The target was ATP synthase subunit delta from Saprospirales.

Target sequence: MSSKRIASRYAKSLIDLAVEQDKLPTILVDFEQLKEAFKNRDLYLMARSPIIKVDQKMDVFKALFAGKVDALTLTFIEVLTHKGRENILPEVVKEFFNQYNKKMGILSVKMTTAVPADEAILASAKAKILSSGISATQVDIRNIVNPDILGGFQLEYDGKVYDASVATHLRNLKQNLRK

Starting minibinder sequence: MTEEEFIQALLYFIILILEYEDDGYVSKKVIRFLKKEYKEFKKLVKEYQKDKSEENQKAAEKQYKKLKKYFKALQ

Structure prediction before any mutation:
């Protein structure tokens, strides 16, 4: 059984219950905390460890999250940990955001630029993407800086890549001149 | 049981059902039965959320206890 498929089912179950209970905004804030927490290498490795005992992992999760997340979020962590699924908890968090974004009509876009995009450029890109006839109602752009593209931009979303970089334009022009 | 405890129980039971379904230790008929009983529990919790009478609370608690008993028997 794929860990991605299992993580997807757990995330779906939590999201569905959170929607039914009008708690989805609260659970979203909690999962943002989990996402940030798992950037810590020691916590990530602890969760994935086959050697650390369940009660030790529970003590760590309670120390980090008890009183800081909703009781439903803490219950979710506890049930998964007691079932021995805490090792996929980082993937469950990733699946939560994937499914949340899809449910809310949020398109996640990776925009690569040669220099950091200012807010005006990001706002213009969002507006252009939304006006392009996509089904999403919101766009969340993550700007990645890569000077090697020389200028312009690259967009990656929904499994698609749009490349309007200077580096690609120059490469195409160079190929045409070598006929 | 409080409303919060019922909501936590809804999460607990659905995760258990998913685990048994993935593990394959129980038949599809048993999984269908558990899902049906879970759906009844969710219905009773919703009735208690709408009307927090002692009658509705006890009805939800009775179904909670039935589900606990079913999962204990599957151990």
């Amino acid at each position: 059984m794929s860990s991605k498929r299992i993580a997807s089912r757990y995330a779906k179950s939590l999201i569905d219950l959170a929607v039914e209970q009008d708690k989805l905004p609260t659970i979203l804030v909690d999962f943002e905390q989990l996402k940030e927490a798992f950037k810590n290498r020691d916590l990530y490795l602890m969760a994935r460890s086959p050697i650390i005992k369940v009660d030790q992992k529970m003590d760590v999760f309670k120390a980090l999250f008890a009183g800081k997340v909703d009781a439903l979020t803490l219950t979710f962590i506890e049930v998964l940990t007691h079932k021995g699924r805490e090792n996929i908890l980082p993937e469950v968090v990733k699946e939560f955001f994937n499914q949340y974004n899809k449910k809310m009509g949020i398109l996640s876009v990776k925009m690569t630029t040669a220099v950091p995009a200012d807010e005006a450029i990001l706002a213009s890109a969002k507006a252009k993407i939304l006006s392009s006839g996509i089904s999403a109602t919101q766009v969340d752009i993550r700007n990645i800086v890569n000077p090697d593209i020389l200028g312009g931009f690259q967009l990656e979303y929904d499994g698609k890549v749009y490349d309007a970089s200077v580096a690609t334009h120059l490469r195409n022009l160079k190929q045409n001149l070598r006929k | 049981m409080t409303e919060e405890e019922f909501i936590q129980a809804l999460l607990y039971f659905i995760i258990l059902i998913l685990e048994y379904e993935d593990d394959g230790y129980v038949s599809k008929k048993v999984i269908r039965f558990l899902k049906k009983e879970y759906k009844e529990f969710k219905k009773l919790v919703k009735e208690y959320q709408k009307d927090k009478s002692e009658e509705n609370q006890k009805a939800a608690e009775k179904q909670y206890k039935k589900l606990k008993k079913y999962f204990k028997a599957l151990q």

All structures were modeled, and every effect on binding is a prediction rather than a measurement.

## Variant 1: L11D/E21D

Substituting L11D and E21D in the binder sharply lowered predicted affinity, so the starting design remained the parent. Binder L11 had nestled among target L14, L17, L72, T75 and F76, while binder E21 had formed a salt bridge with target R9. The variant could not be placed reliably, leaving its contacts unknown. Burying a carboxylate in a hydrophobic pocket was the likelier cost.

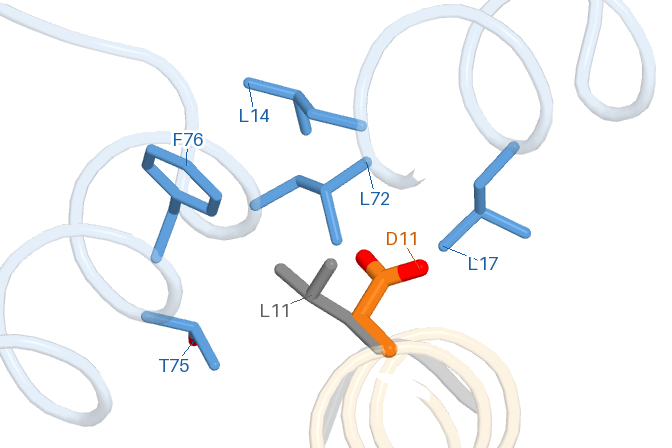
L11D laid onto the parent's pose near target L14, L17, L72, T75 and F76, with the old side chain gray, the new one orange and target residues blue. Here and below, any dashes link polar atoms that lie close in one sampled model; some don't hold up in repeat predictions, and the text doesn't count them.

## Variant 2: E4Q/I14Y/E21W

Next to the parent, the E4Q/I14Y/E21W variant was predicted to bind worse. Binder Q4 replaced a salt bridge to target K23 with a hydrogen bond, and W21 gave up the bridge to target R9 without finding a stable partner. Binder Y14 kept the contact with target S13 and hydrogen-bonded to D16, but this apparently did not offset the lost charge pairs.

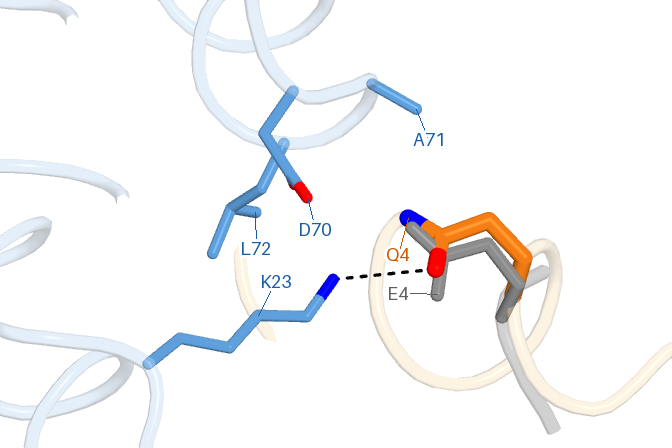
E4Q beside target K23, D70, A71 and L72.

## Variant 3: E4M/Q8N

According to the prediction, E4M/Q8N bound far worse than the parent. Binder M4 rested against target A71 instead of pairing with K23, while binder N8 touched target T75 as glutamine had. The missing salt bridge may have contributed, but these modest changes did not explain so large a drop.

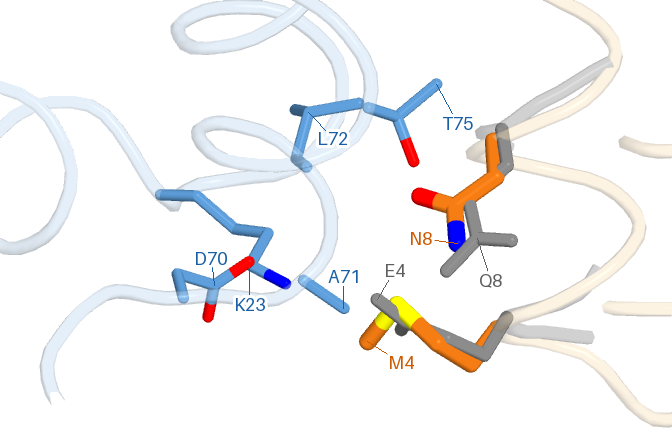
Q8N and E4M with target K23, D70, A71, L72 and T75.

## Variant 4: I15L/E19S/K42R

Variant I15L/E19S/K42R was computed to be affinity-enhancing and became the parent. Binder L15 filled the same site as isoleucine, against target Y10, F76, V79 and L80. Binder S19 still touched target K83 but lost the glutamate's hydrogen bond to Y10 and salt bridge to R85. On the binder's second helix, R42 preserved the salt bridge to target E20, and binder K46 joined it. A better leucine fit or the added charge pairing could have outweighed the losses, although no substitution was tested alone.

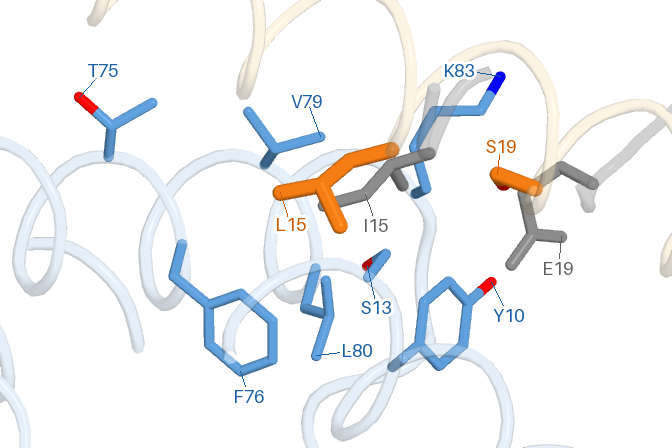
I15L and E19S among target Y10, F76, V79, L80 and K83.

## Variant 5: L16G/L18I/E21K

The modeled effect of L16G/L18I/E21K on binding, judged against the new parent, was a reduction. Binder K21 put a positive charge beside target R9, where glutamate had supplied an attraction. Binder G16 lost most of the contact with target K83, and glycine also tends to destabilize helices. Binder I18 retained the packing against target R9 and Y10, making it the least likely cause.

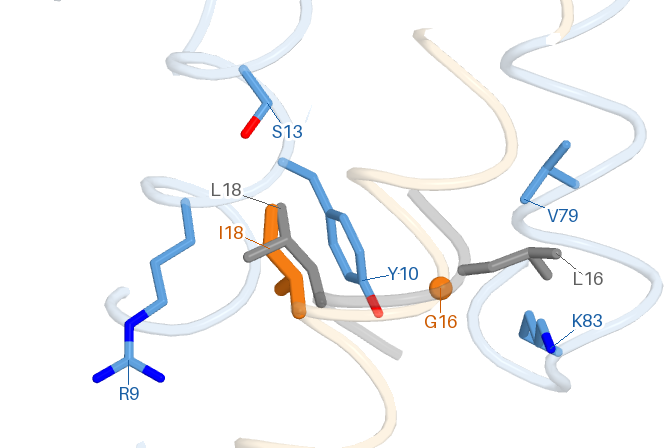
L18I and L16G near target R9, Y10, S13, V79 and K83.

## Variant 6: L10Y/L11W/Y12E

Together, L10Y, L11W and Y12E greatly lowered the expected affinity. Binder W11 stayed in the leucine's pocket, reaching target I27 and hydrogen-bonding to the L72 backbone. However, binder Y10 moved from target L17 to Q21, and binder E12 only grazed target V79, which tyrosine had covered. Contacts with target S13 and L80 also disappeared, suggesting that the bulkier rings disturbed the seating of the helix.

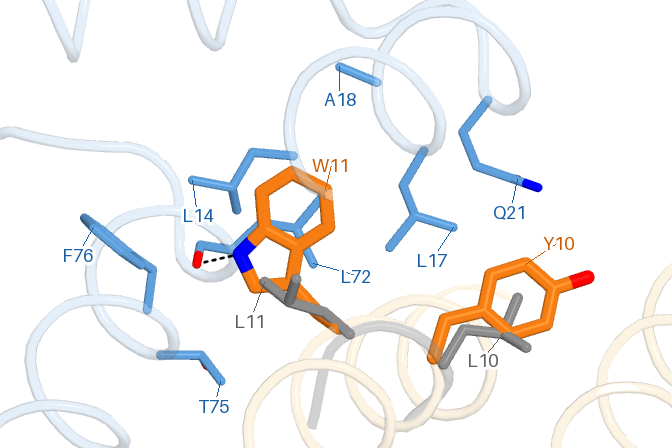
L11W and L10Y among target L14, L17, Q21, L72, T75 and F76.

## Variant 7: L18I/D22E

Compared with the parent, L18I/D22E was predicted to bind better, and it was carried forward. Binder I18 lay against target R9 and Y10, as leucine had. Binder E22 kept the aspartate's contacts with target I6 and R9 and added a salt bridge to R5. Nearby, binder S19 gained a hydrogen bond to target Y10, and binder D23 paired with target K83. The longer acid plausibly suited this basic patch, but its contribution was not separated from that of I18.

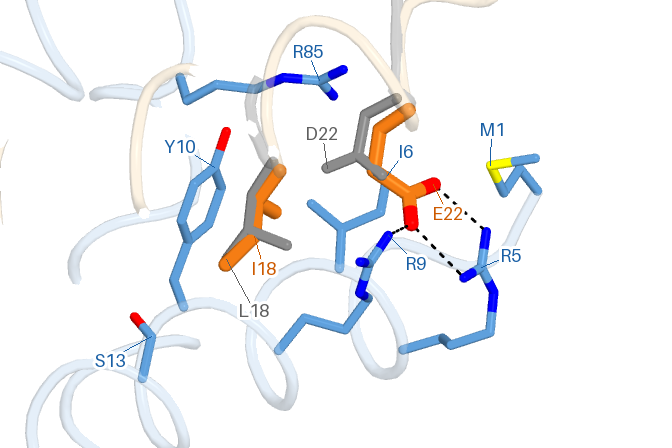
D22E and L18I with target R5, I6, R9 and Y10.

## Variant 8: E21Y/E22A/R42L

In the prediction, E21Y/E22A/R42L bound worse than the updated parent. The substitutions removed salt bridges from binder E21 to target R9, from E22 to target R5 and R9, and from R42 to target E20. The binder shifted, with Y21 and A22 making backbone hydrogen bonds to target R9 and L42 finding no lasting contact. The charge pairs had probably helped hold it in register.

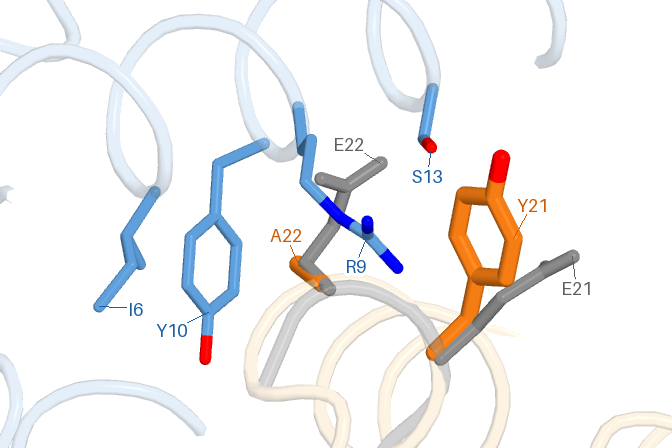
E22A and E21Y near target I6, R9, Y10 and S13, with the old binder laid onto the new pose.

## Variant 9: L11Y/R42K

Variant L11Y/R42K was modeled as affinity-lowering. Binder K42 maintained the salt bridge to target E20. Binder Y11 hydrogen-bonded to the backbone of target A18 but lost the leucine's packing against T75 and F76. As in the tryptophan variant, contacts with target S13 and L80 were lost, again suggesting that a large ring fitted this pocket poorly.

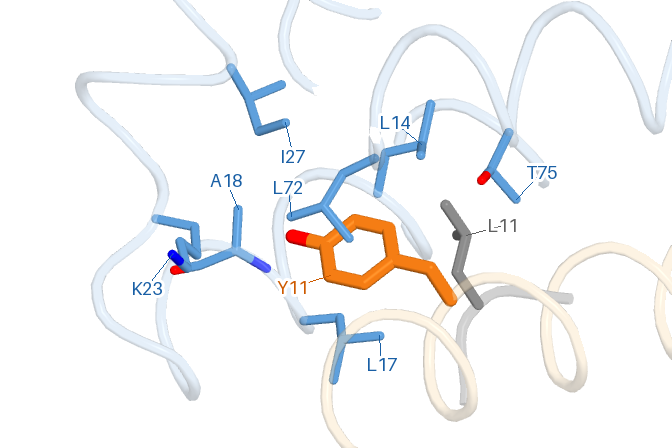
L11Y among target L14, L17, A18, L72 and T75.

## Variant 10: Y12L/L15M/I18N

Relative to the parent, the predicted effect of Y12L/L15M/I18N was weaker binding. Binder L12 and M15 kept their predecessors' partners, whereas N18 exchanged packing against target Y10 for a hydrogen bond to S13. Binder L11 also lost target L14, and binder D23 lost its bridge to target K83. A polar contact may have been a poor replacement for covering an aromatic ring.

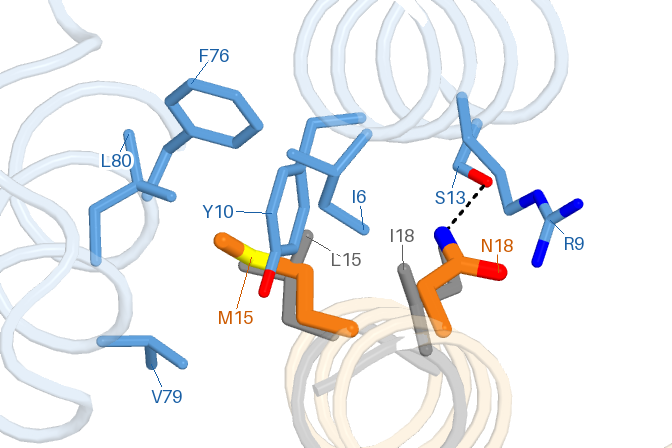
L15M and I18N beside target R9, Y10, S13, F76, V79 and L80.

## Variant 11: E4D/D23E/E61V

Introducing E4D, D23E and E61V left predicted affinity about unchanged, and the parent was retained. Binder E4 by now only brushed target K23, so little was lost when D4 made no stable contact. Binder E23 kept the salt bridge to target K83 but not to R85. Position 61, on the binder's third helix, did not steadily engage the target with either side chain.

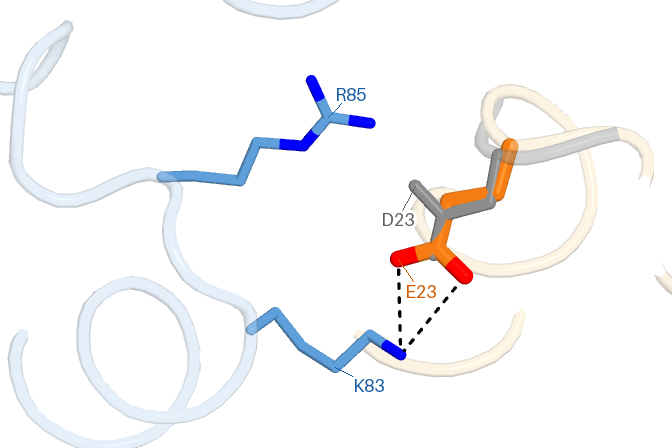
D23E with target K83 and R85.

## Variant 12: L11V/L16G/I18Q

Next to the parent, L11V/L16G/I18Q was computed to bind far worse. The shorter binder V11 no longer reached target L14, and G16 made only glancing contact with target K83. Binder Q18 hydrogen-bonded to target S13 but stopped packing against R9, and binder S19 lost its hydrogen bond to target Y10. Thinner packing along the helix, perhaps compounded by glycine's flexibility, was a likely explanation.

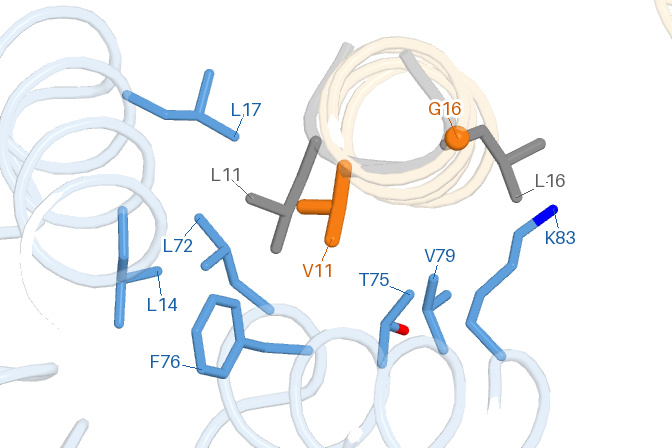
L11V and L16G near target L14, L17, L72, F76 and K83.

## Variant 13: I18L/S19D/E22D

According to the prediction, I18L/S19D/E22D bound less well than the parent. Binder L18 kept the same partners, and D19 preserved the hydrogen bond to target Y10 while adding a salt bridge to R85. However, binder D22 fell short of target R5, and binder D23 lost target K83. The new acid apparently could not make up for reversing the substitutions of variant 7.

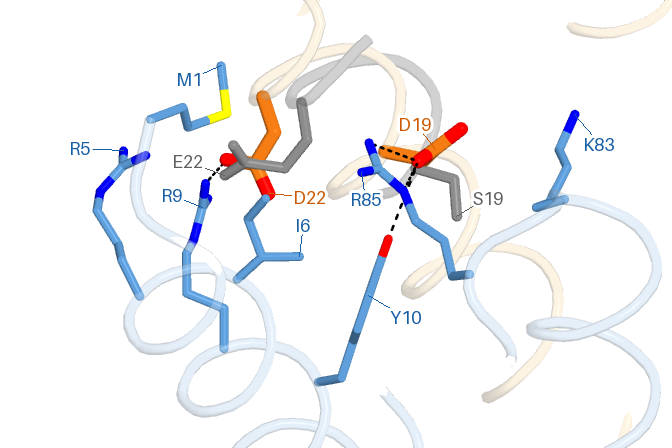
E22D and S19D among target R5, R9, Y10, K83 and R85.

## Variant 14: I7L/Q8I/E22D

Variant I7L/Q8I/E22D was predicted to be roughly affinity-preserving and was not adopted. Binder L7 kept target Q21 but lost L72, while binder I8 touched target T75 as well as A71. Binder D22 paired with target R85 instead of R5 and R9, and binder D23 lost its bridge to target K83. Gains and losses may have balanced, implying that the R5 bridge was not indispensable.

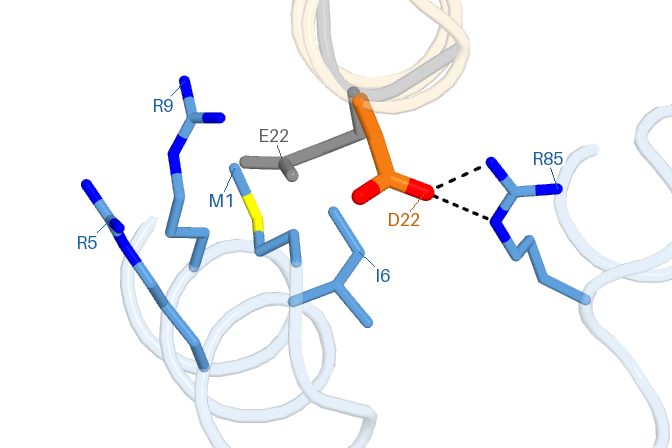
E22D beside target M1, R5, I6, R9 and R85.

## Variant 15: Y12R/S19K/E22D

The computed effect of Y12R/S19K/E22D, judged against the parent, was a reduction in binding. Binder R12 still lay against target V79 and also reached T75. Binder K19 lost the hydrogen bond to target Y10 and brought a positive charge close to R85. Salt bridges from binder positions 22 and 23 to target R5 and K83, respectively, also disappeared, consistent with a poorer electrostatic match.

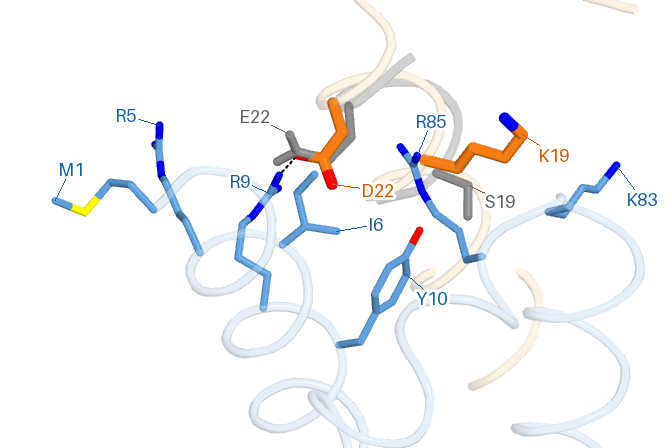
E22D and S19K with target R5, R9, Y10, K83 and R85.

## Final design and target preferences

The best design was variant 7, which carried I15L, L18I, E19S, D22E and K42R and was predicted to bind far better than the starting design.

Final sequence: MTEEEFIQALLYFILLIISYEEDGYVSKKVIRFLKKEYKEFRKLVKEYQKDKSEENQKAAEKQYKKLKKYFKALQ

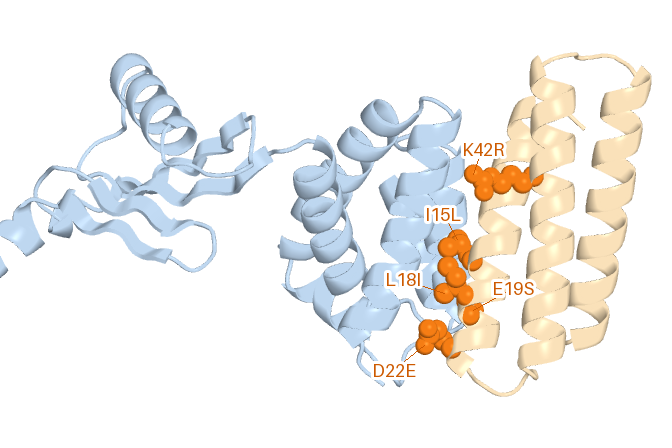
The whole final complex, with the target pale blue, the binder pale orange and side chains that differ from the start as orange spheres.

The predictions favored a first binder helix with branched aliphatic side chains at its center: L11 in the pocket of target L14, L17, L72, T75 and F76; L15 against target Y10, F76, V79 and L80; and I18 over target R9 and Y10. Binder I7, L10, Y12, I14 and L16 lined this core. Every variant that replaced L11, whether with a charged, smaller or aromatic residue, fared worse, although each carried other substitutions.

Around the core, the predictions favored complementary charge. Acids at binder positions 21 to 23 met target R5, R9, K83 and R85, with the small S19 hydrogen-bonding to target Y10, while binder R42 and K46 paired with target E20. Conservative changes at binder positions 4, 7 and 23 were tolerated. The predictions disfavored combinations that put glycine at binder position 16, a polar amide at 18 or lysine at 19 or 21, or that replaced peripheral salt-bridging residues with neutral ones.